Designing a minibinder for the Streptomyces nickel-type superoxide dismutase maturation protease

The binder covers a surface made mostly of loops, where exposed prolines, glycines and leucines lie among charged and polar side chains. This surface belongs to the Streptomyces protease that matures nickel-type superoxide dismutase, and the sequence shown may be just one domain of it. All structures and binding outcomes here are computed predictions, with no assay behind them.

Target sequence: MGEQGRETRAPFGIAEVTGRSMYPTLRHGDQLLVHHGAELRPGDVAVLRHPLQQDLLIVKRLAEHRAGGWWVLGDNPDGEVVDSRAFGPVPDELVLARVRARYRPMLPGRRRTPLYVASWAVSALRPVSTDRSVSRRLRAR

Starting binder, 79 residues: MGYRLAVVVGGVWYFPPQIPKSDEEYVEALREVRRIMREELGIRSYRIEVFYIEDEESLRRALREIRRLARRYGLRLRR

Computed backbone of the complex, before any changes:
Amino acid sequence: MGEQGRETRAPFGIAEVTGRSMYPTLRHGDQLLVHHGAELRPGDVAVLRHPLQQDLLIVKRLAEHRAGGWWVLGDNPDGEVVDSRAFGPVPDELVLARVRARYRPMLPGRRRTPLYVASWAVSALRPVSTDRSVSRRLRAR
Amino acid sequence: MGYRLAVVVGGVWYFPPQIPKSDEEYVEALREVRRIMREELGIRSYRIEVFYIEDEESLRRALREIRRLARRYGLRLRR
């Protein structure tokens, strides 16, 4: 999953979601408002640099902070998600920005009927919420 | 239980001496590998492979997989 965003001194940036690891929270093609330098808490969704693949950015939910790193999980329940269960905790310095909101563009090639446009307008821009239950579920296992 | 790291550069596998046994040691090992590769060697095109070792059988499986990948892609093993 790749993301493009500003890594400069600007506090906010835009990144694009590819892949399905955060479905249904995020979908392929979503554009993310990311907040650089934001305080990070368990349950937040964040953009991070993949710890093992040097030029890959990914988006995951922060589940638990562990000794200088974050255990991160994908939201997709379907079991094929590559996250900390495969690559371990992510060093703090590789967690780059908190995701605040997602914008979901109209699907290309879809007929733009009034019903579709109205549906899109209601749901295109949404905040991305902290889900603190992820850390409790991880511990309770 | 622990992690075994390998750094792969241009199809060549290098095995750093760090053998972390905890999540904390693993994070520190990743930091050190990334620092060395970028700051000391100036190498930016590489990846890290990680094998989670629970016991001796897991170690044997990891070594078989490393050898399989090396043969399939014509990679040369160092160490």

In the starting model, the binder's first helix lies across target Phe87, Gly88, Pro89 and Pro91 and reaches target Arg66, Glu93 and Leu94. Binder Tyr46, in a loop, meets target Gln54, while Ile48 and Val50, on the binder's fourth strand, rest against target Leu52. Each round makes one or more swaps in the incumbent, the top-ranked binder at that point, and compares the result with it.

Problem 1. What does p.Glu24Leu do in the first helix?

Solution. It ties with the incumbent in silico and is not kept. Glutamate and leucine both lean against target Ala67, so this contact seems indifferent to the charge.

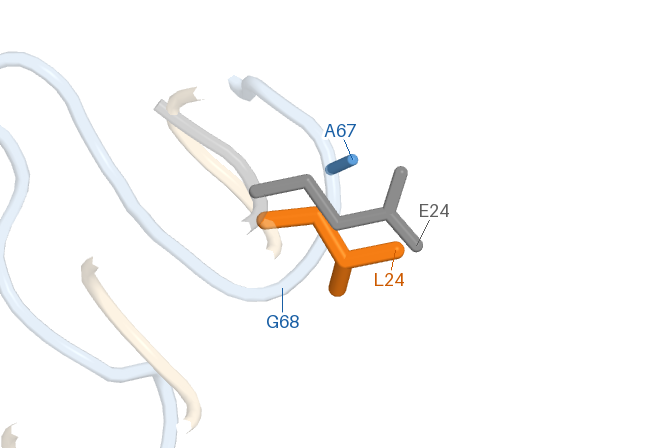
The p.Glu24Leu swap beside target Ala67 and Gly68, with the old side chain gray, the new one orange and target residues blue. In every panel, a dashed line is a polar contact in that particular model; a bond that most other predictions lack is treated as absent in the text.

Problem 2. How does p.Arg34Gln fare, farther along the helix?

Solution. It underperforms in silico and is dropped. Binder Arg34 hydrogen-bonds to target Gln54 and touches target Leu94, despite lying near the positive target Arg49. Glutamine removes that like-charge pairing, yet the model cannot place the variant reliably. Arginine's reach and guanidinium group may be worth more than the repulsion costs.

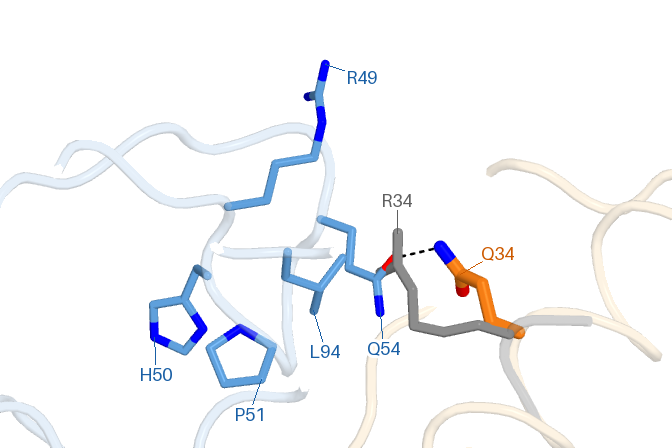
The p.Arg34Gln swap near target Arg49, Gln54 and Leu94.

Problem 3. What follows from the helix swaps p.Asp23Trp/p.Arg31His?

Solution. The pair underperforms badly in silico and is discarded. Binder Asp23 forms a salt bridge with target Arg66, while binder Arg31 forms one with target Glu93 and hydrogen-bonds to the backbone of target Gly68. Neither replacement carries the same full charge, but the variant's placement is uncertain and neither swap can be blamed alone.

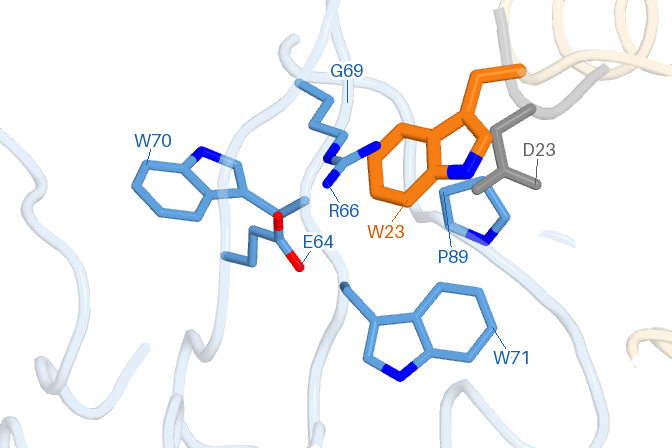
The p.Asp23Trp swap near target Arg66, Trp71 and Pro89.

Problem 4. How does p.Arg31Leu/p.Tyr52Glu, in the helix and fourth strand, compare?

Solution. It outperforms the incumbent in silico, and both swaps are carried forward. Binder Leu31 gives up arginine's salt bridge and hydrogen bond and instead nestles against target Pro91 and Glu93. A proline ring is a natural partner for a hydrophobic side chain. Binder position 52 has no lasting target contact as either residue, which makes Leu31 the easier explanation, although the two effects cannot be separated.

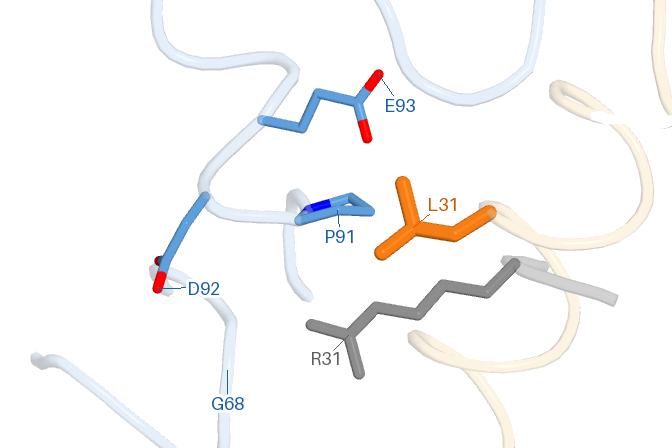
The p.Arg31Leu swap beside target Gly68, Pro91 and Glu93.

Problem 5. What happens with p.Tyr26Lys/p.Leu31Val, both in the helix?

Solution. The variant underperforms by a wide margin in silico and is set aside. Binder Tyr26 hydrogen-bonds to the backbone of target Phe87 and covers target Gly88 and Pro89. Lysine lacks its flat ring, and valine may fall short of the binder Leu31 contacts with target Pro91 and Glu93. With no dependable model of the complex, either explanation remains possible.

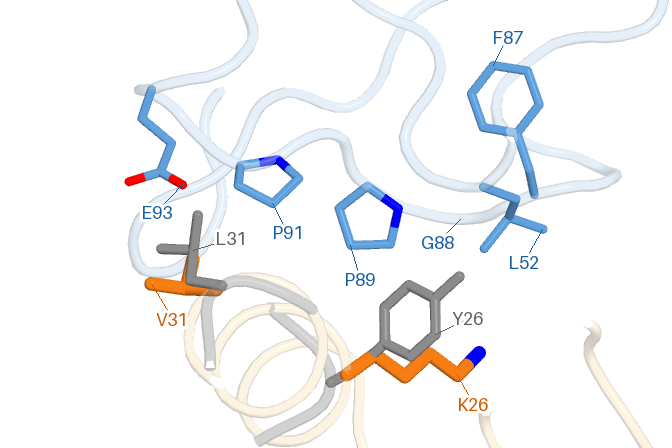
The p.Tyr26Lys/p.Leu31Val swaps near target Phe87, Pro89, Pro91 and Glu93.

Problem 6. What is the effect of p.Val27Leu in the helix?

Solution. In silico it underperforms, so valine stays. Binder Val27 sits against target Pro89 and Pro91. Leucine keeps both and adds target Val90, but binder Tyr26 loses touch with target Gly88. The longer side chain may nudge the helix out of its fit.

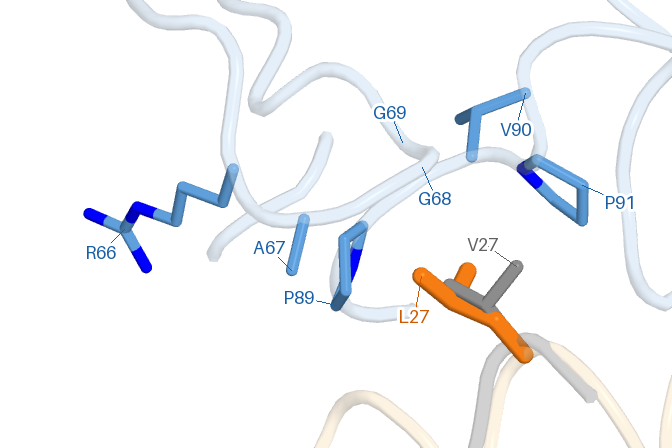
The p.Val27Leu swap against target Pro89, Val90 and Pro91.

Problem 7. Where does p.Val27Lys/p.Tyr46Asn, in the helix and a loop, rank?

Solution. It underperforms heavily in silico and is rejected. Lysine brings length and charge to the spot between target Pro89 and Pro91. Asparagine removes a ring that rests on target Gln54, though it could in principle keep binder Tyr46's backbone hydrogen bond to that residue. The model finds no convincing arrangement, and the swaps' shares are unknown.

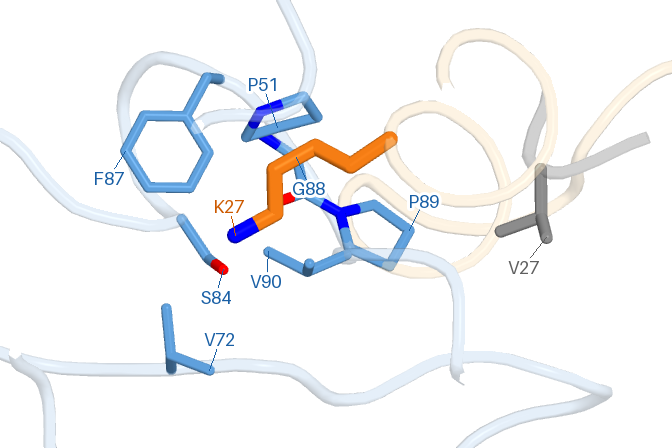
The p.Val27Lys swap, with the variant laid onto the earlier design's pose, near target Phe87, Pro89 and Val90.

Problem 8. What does the helix swap p.Leu31Met change?

Solution. The result is a draw in silico, and leucine remains. Methionine touches target Pro91 and Glu93 just as leucine does, suggesting that either fairly long nonpolar side chain suits the site.

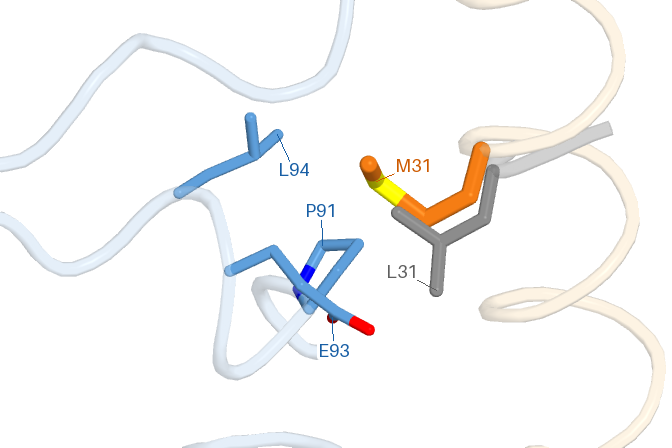
The p.Leu31Met swap near target Pro91, Glu93 and Leu94.

Problem 9. How does the loop swap p.Arg44Ala compare?

Solution. It runs level with the incumbent in silico and is not adopted. Binder Arg44 only grazes target Gln54, and alanine only brushes target Gln54 and Asp55. This side chain appears to contribute little.

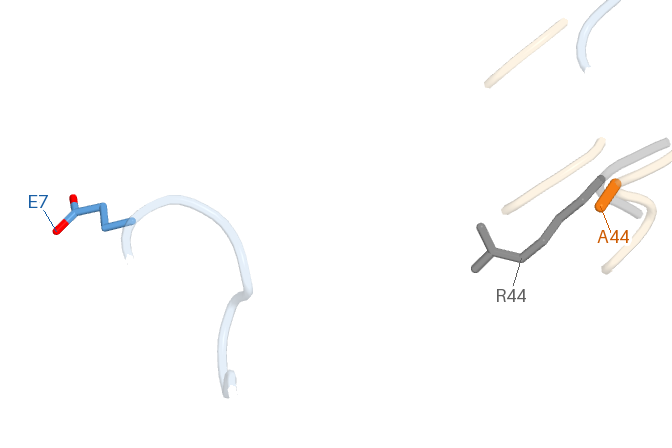
The p.Arg44Ala swap with target Glu7.

Problem 10. What comes of p.Arg34Pro/p.Ile48Val, in the helix and fourth strand?

Solution. The pair underperforms severely in silico and is dropped. In the incumbent, binder Arg34 has a salt bridge to target Glu93 as well as its contacts with target Gln54 and Leu94. Proline cannot supply that charge and tends to disrupt helices. Binder Ile48 meets target Leu52 through side-chain contact and a backbone hydrogen bond, and valine offers less surface. The binding mode is unresolved, as is each swap's part in the loss.

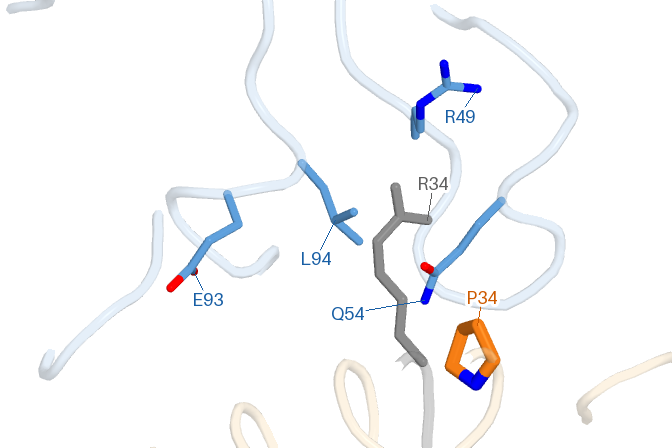
The p.Arg34Pro swap near target Arg49, Gln54, Glu93 and Leu94.

Problem 11. And p.Arg34Lys by itself?

Solution. It underperforms sharply in silico, so arginine stays. Lysine retains the positive charge, yet yields no trustworthy placement. Together with the glutamine result, this suggests that the broad guanidinium group, able to engage target Gln54 and Glu93 at once, offers something that charge or polarity alone does not.

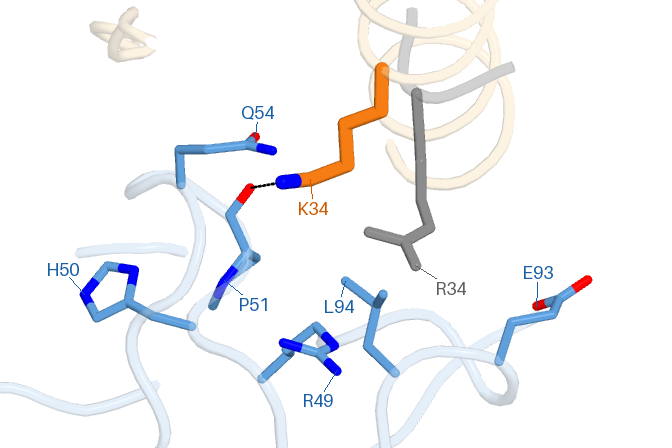
The p.Arg34Lys swap near target Arg49, Gln54, Glu93 and Leu94.

Problem 12. How does p.Asp23Lys fare in the helix?

Solution. A steep drop results: it underperforms in silico and is discarded. Binder Asp23 touches target Pro89 and pairs with target Arg66. Lysine would put a longer, positive side chain beside that arginine. Repulsion is a plausible cause, though the predicted complex is too uncertain to show it.

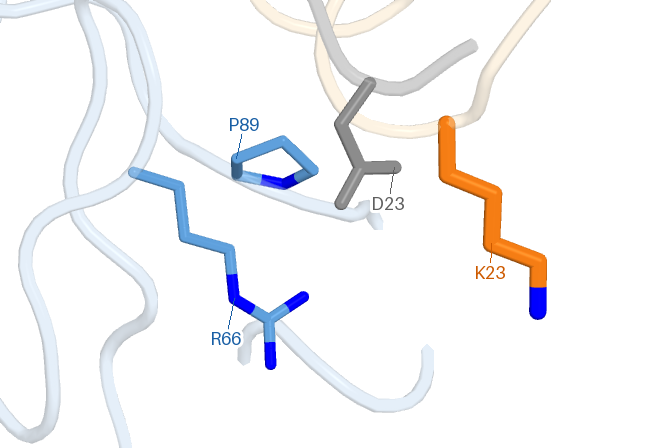
The p.Asp23Lys swap, with the variant laid onto the earlier design's pose, near target Arg66 and Pro89.

Problem 13. What does p.Val27Tyr do?

Solution. It underperforms in silico and is not kept. Tyrosine retains target Pro89 and Pro91, reaches target Gly68 and Gly69, and hydrogen-bonds to the backbone of target Arg66. Binder Leu31 also gains target Leu94. However, binder Asp23 loses target Arg66 and Pro89, and binder Glu24 leaves target Ala67. As with leucine, extra bulk here seems to displace its neighbours.

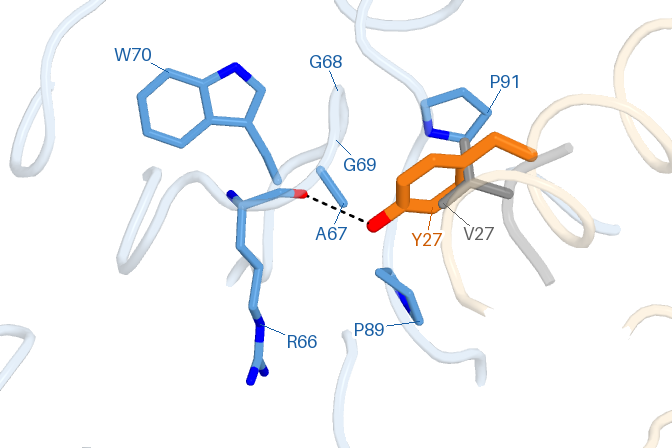
The p.Val27Tyr swap among target Arg66, Gly68, Gly69, Pro89 and Pro91.

Problem 14. What is the effect of p.Pro20Leu in the third strand?

Solution. It outperforms the incumbent in silico by a large margin and takes its place. Neither residue has a persistent target contact, but the backbone of binder Leu30 gains a hydrogen bond to target Gln54. Removing proline's backbone constraint may let the nearby helix settle differently, although the contacts do not establish a cause. The new model also lacks the salt bridges from binder Asp23 and Arg34.

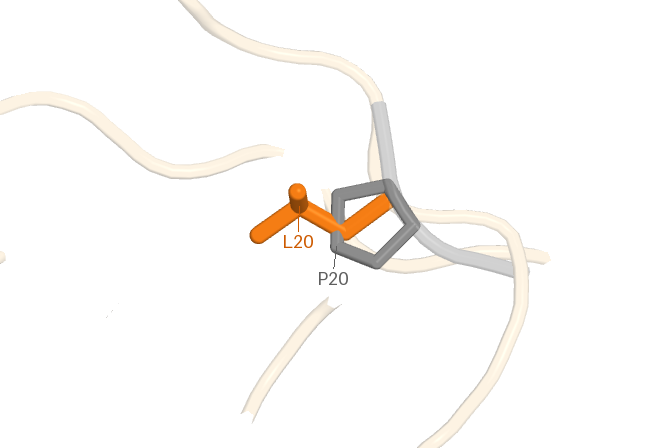
The p.Pro20Leu swap, with no target residue close enough to be drawn.

Problem 15. How do the helix swaps p.Asp23Gln/p.Tyr26Phe compare?

Solution. Together they underperform greatly in silico and are rejected. Binder Gln23 keeps target Pro89 and adds contact with target Arg66, including a hydrogen bond to its backbone. Binder Phe26, lacking tyrosine's hydroxyl, keeps target Pro89 but loses the bond to target Phe87 and contact with target Gly88. The bond from binder Leu30 to target Gln54 also goes. The missing hydroxyl is a reasonable suspect, but is not tested alone.

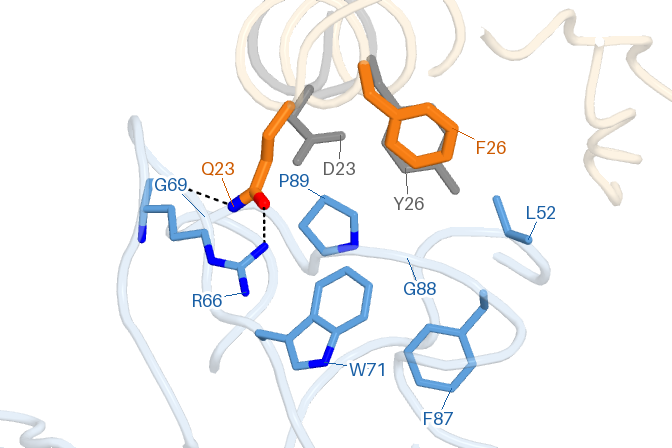
The p.Asp23Gln/p.Tyr26Phe swaps near target Arg66, Phe87, Gly88 and Pro89.

Problem 16. What follows from p.Tyr46Pro in the loop?

Solution. Tyrosine stays, because the variant underperforms drastically in silico. Proline still touches target Gln54, but the hydrogen bonds to that residue from binder positions 46 and 30 both vanish. Proline has neither a backbone NH nor a hydroxyl to donate, and its rigidity may also reshape the loop.

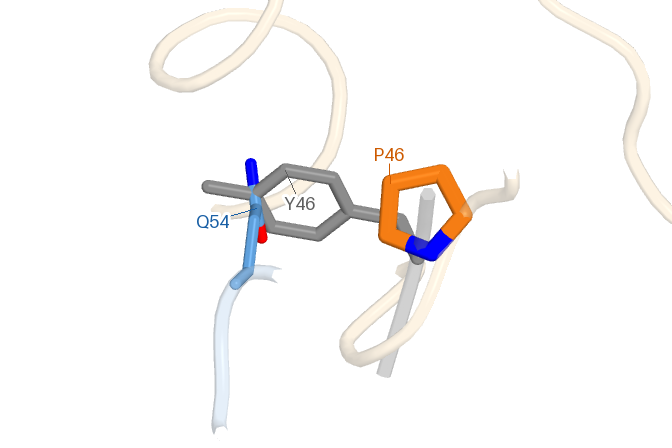
The p.Tyr46Pro swap beside target Gln54.

Problem 17. Where does p.Pro16Asp/p.Glu49Leu, in a loop and the fourth strand, rank?

Solution. It falls far behind, underperforming in silico, and is dropped. Neither position holds a stable target contact before or after. Binder Arg34 gains a hydrogen bond to target Gln54 while binder Leu30 loses its own. An indirect change in the binder's shape is possible, but the contacts leave the size of the loss unexplained.

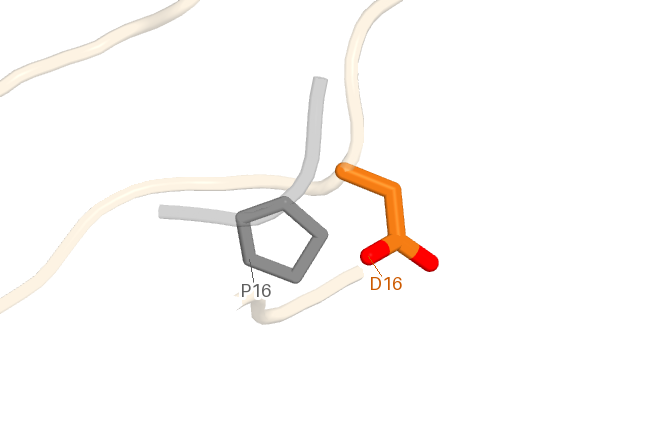
The p.Pro16Asp swap, with no target residue close enough to be drawn.

The best design overall comes from round 14 and carries p.Pro20Leu/p.Arg31Leu/p.Tyr52Glu. It far outperforms the starting binder in silico, and its interface is predicted with confidence.

Final binder: MGYRLAVVVGGVWYFPPQILKSDEEYVEALLEVRRIMREELGIRSYRIEVFEIEDEESLRRALREIRRLARRYGLRLRR

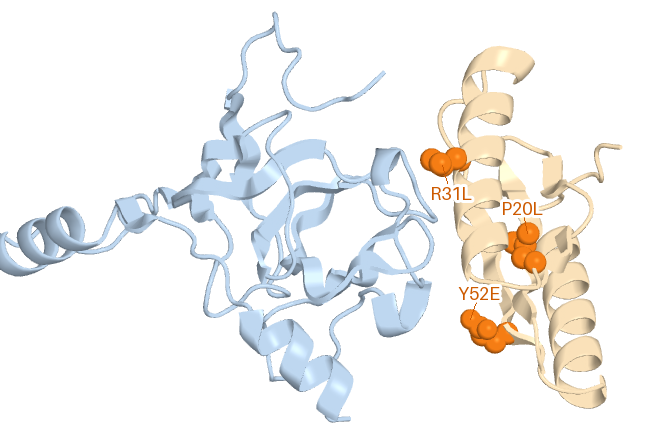
The whole final complex, with the target pale blue, the binder pale orange and the side chains that differ from the start as orange spheres.

For this target, the predictions favor a helix fitted closely over target Pro89 and Pro91. On the binder, that means tyrosine at 26 to reach the target Phe87 backbone, compact valine at 27, leucine at 30, and leucine or methionine at 31. Arginine is preferred at binder position 34, even near target Arg49. Aspartate suits binder position 23, although its salt bridge is absent from the final model.

At the other edge, the predictions favor hydrogen bonds to target Gln54 from binder Tyr46 and the binder Leu30 backbone. Binder Ile48 and Val50 provide nonpolar cover for target Leu52, though neither is varied alone. Binder positions 24 and 44 tolerate the swaps tried, while leucine at 20 gives a large predicted gain from outside the interface.

The predictions argue against extra bulk at binder position 27, lysine at 23, glutamine or lysine at 34, and proline at 46. They also discourage swaps that add a local contact while dislodging neighbouring ones.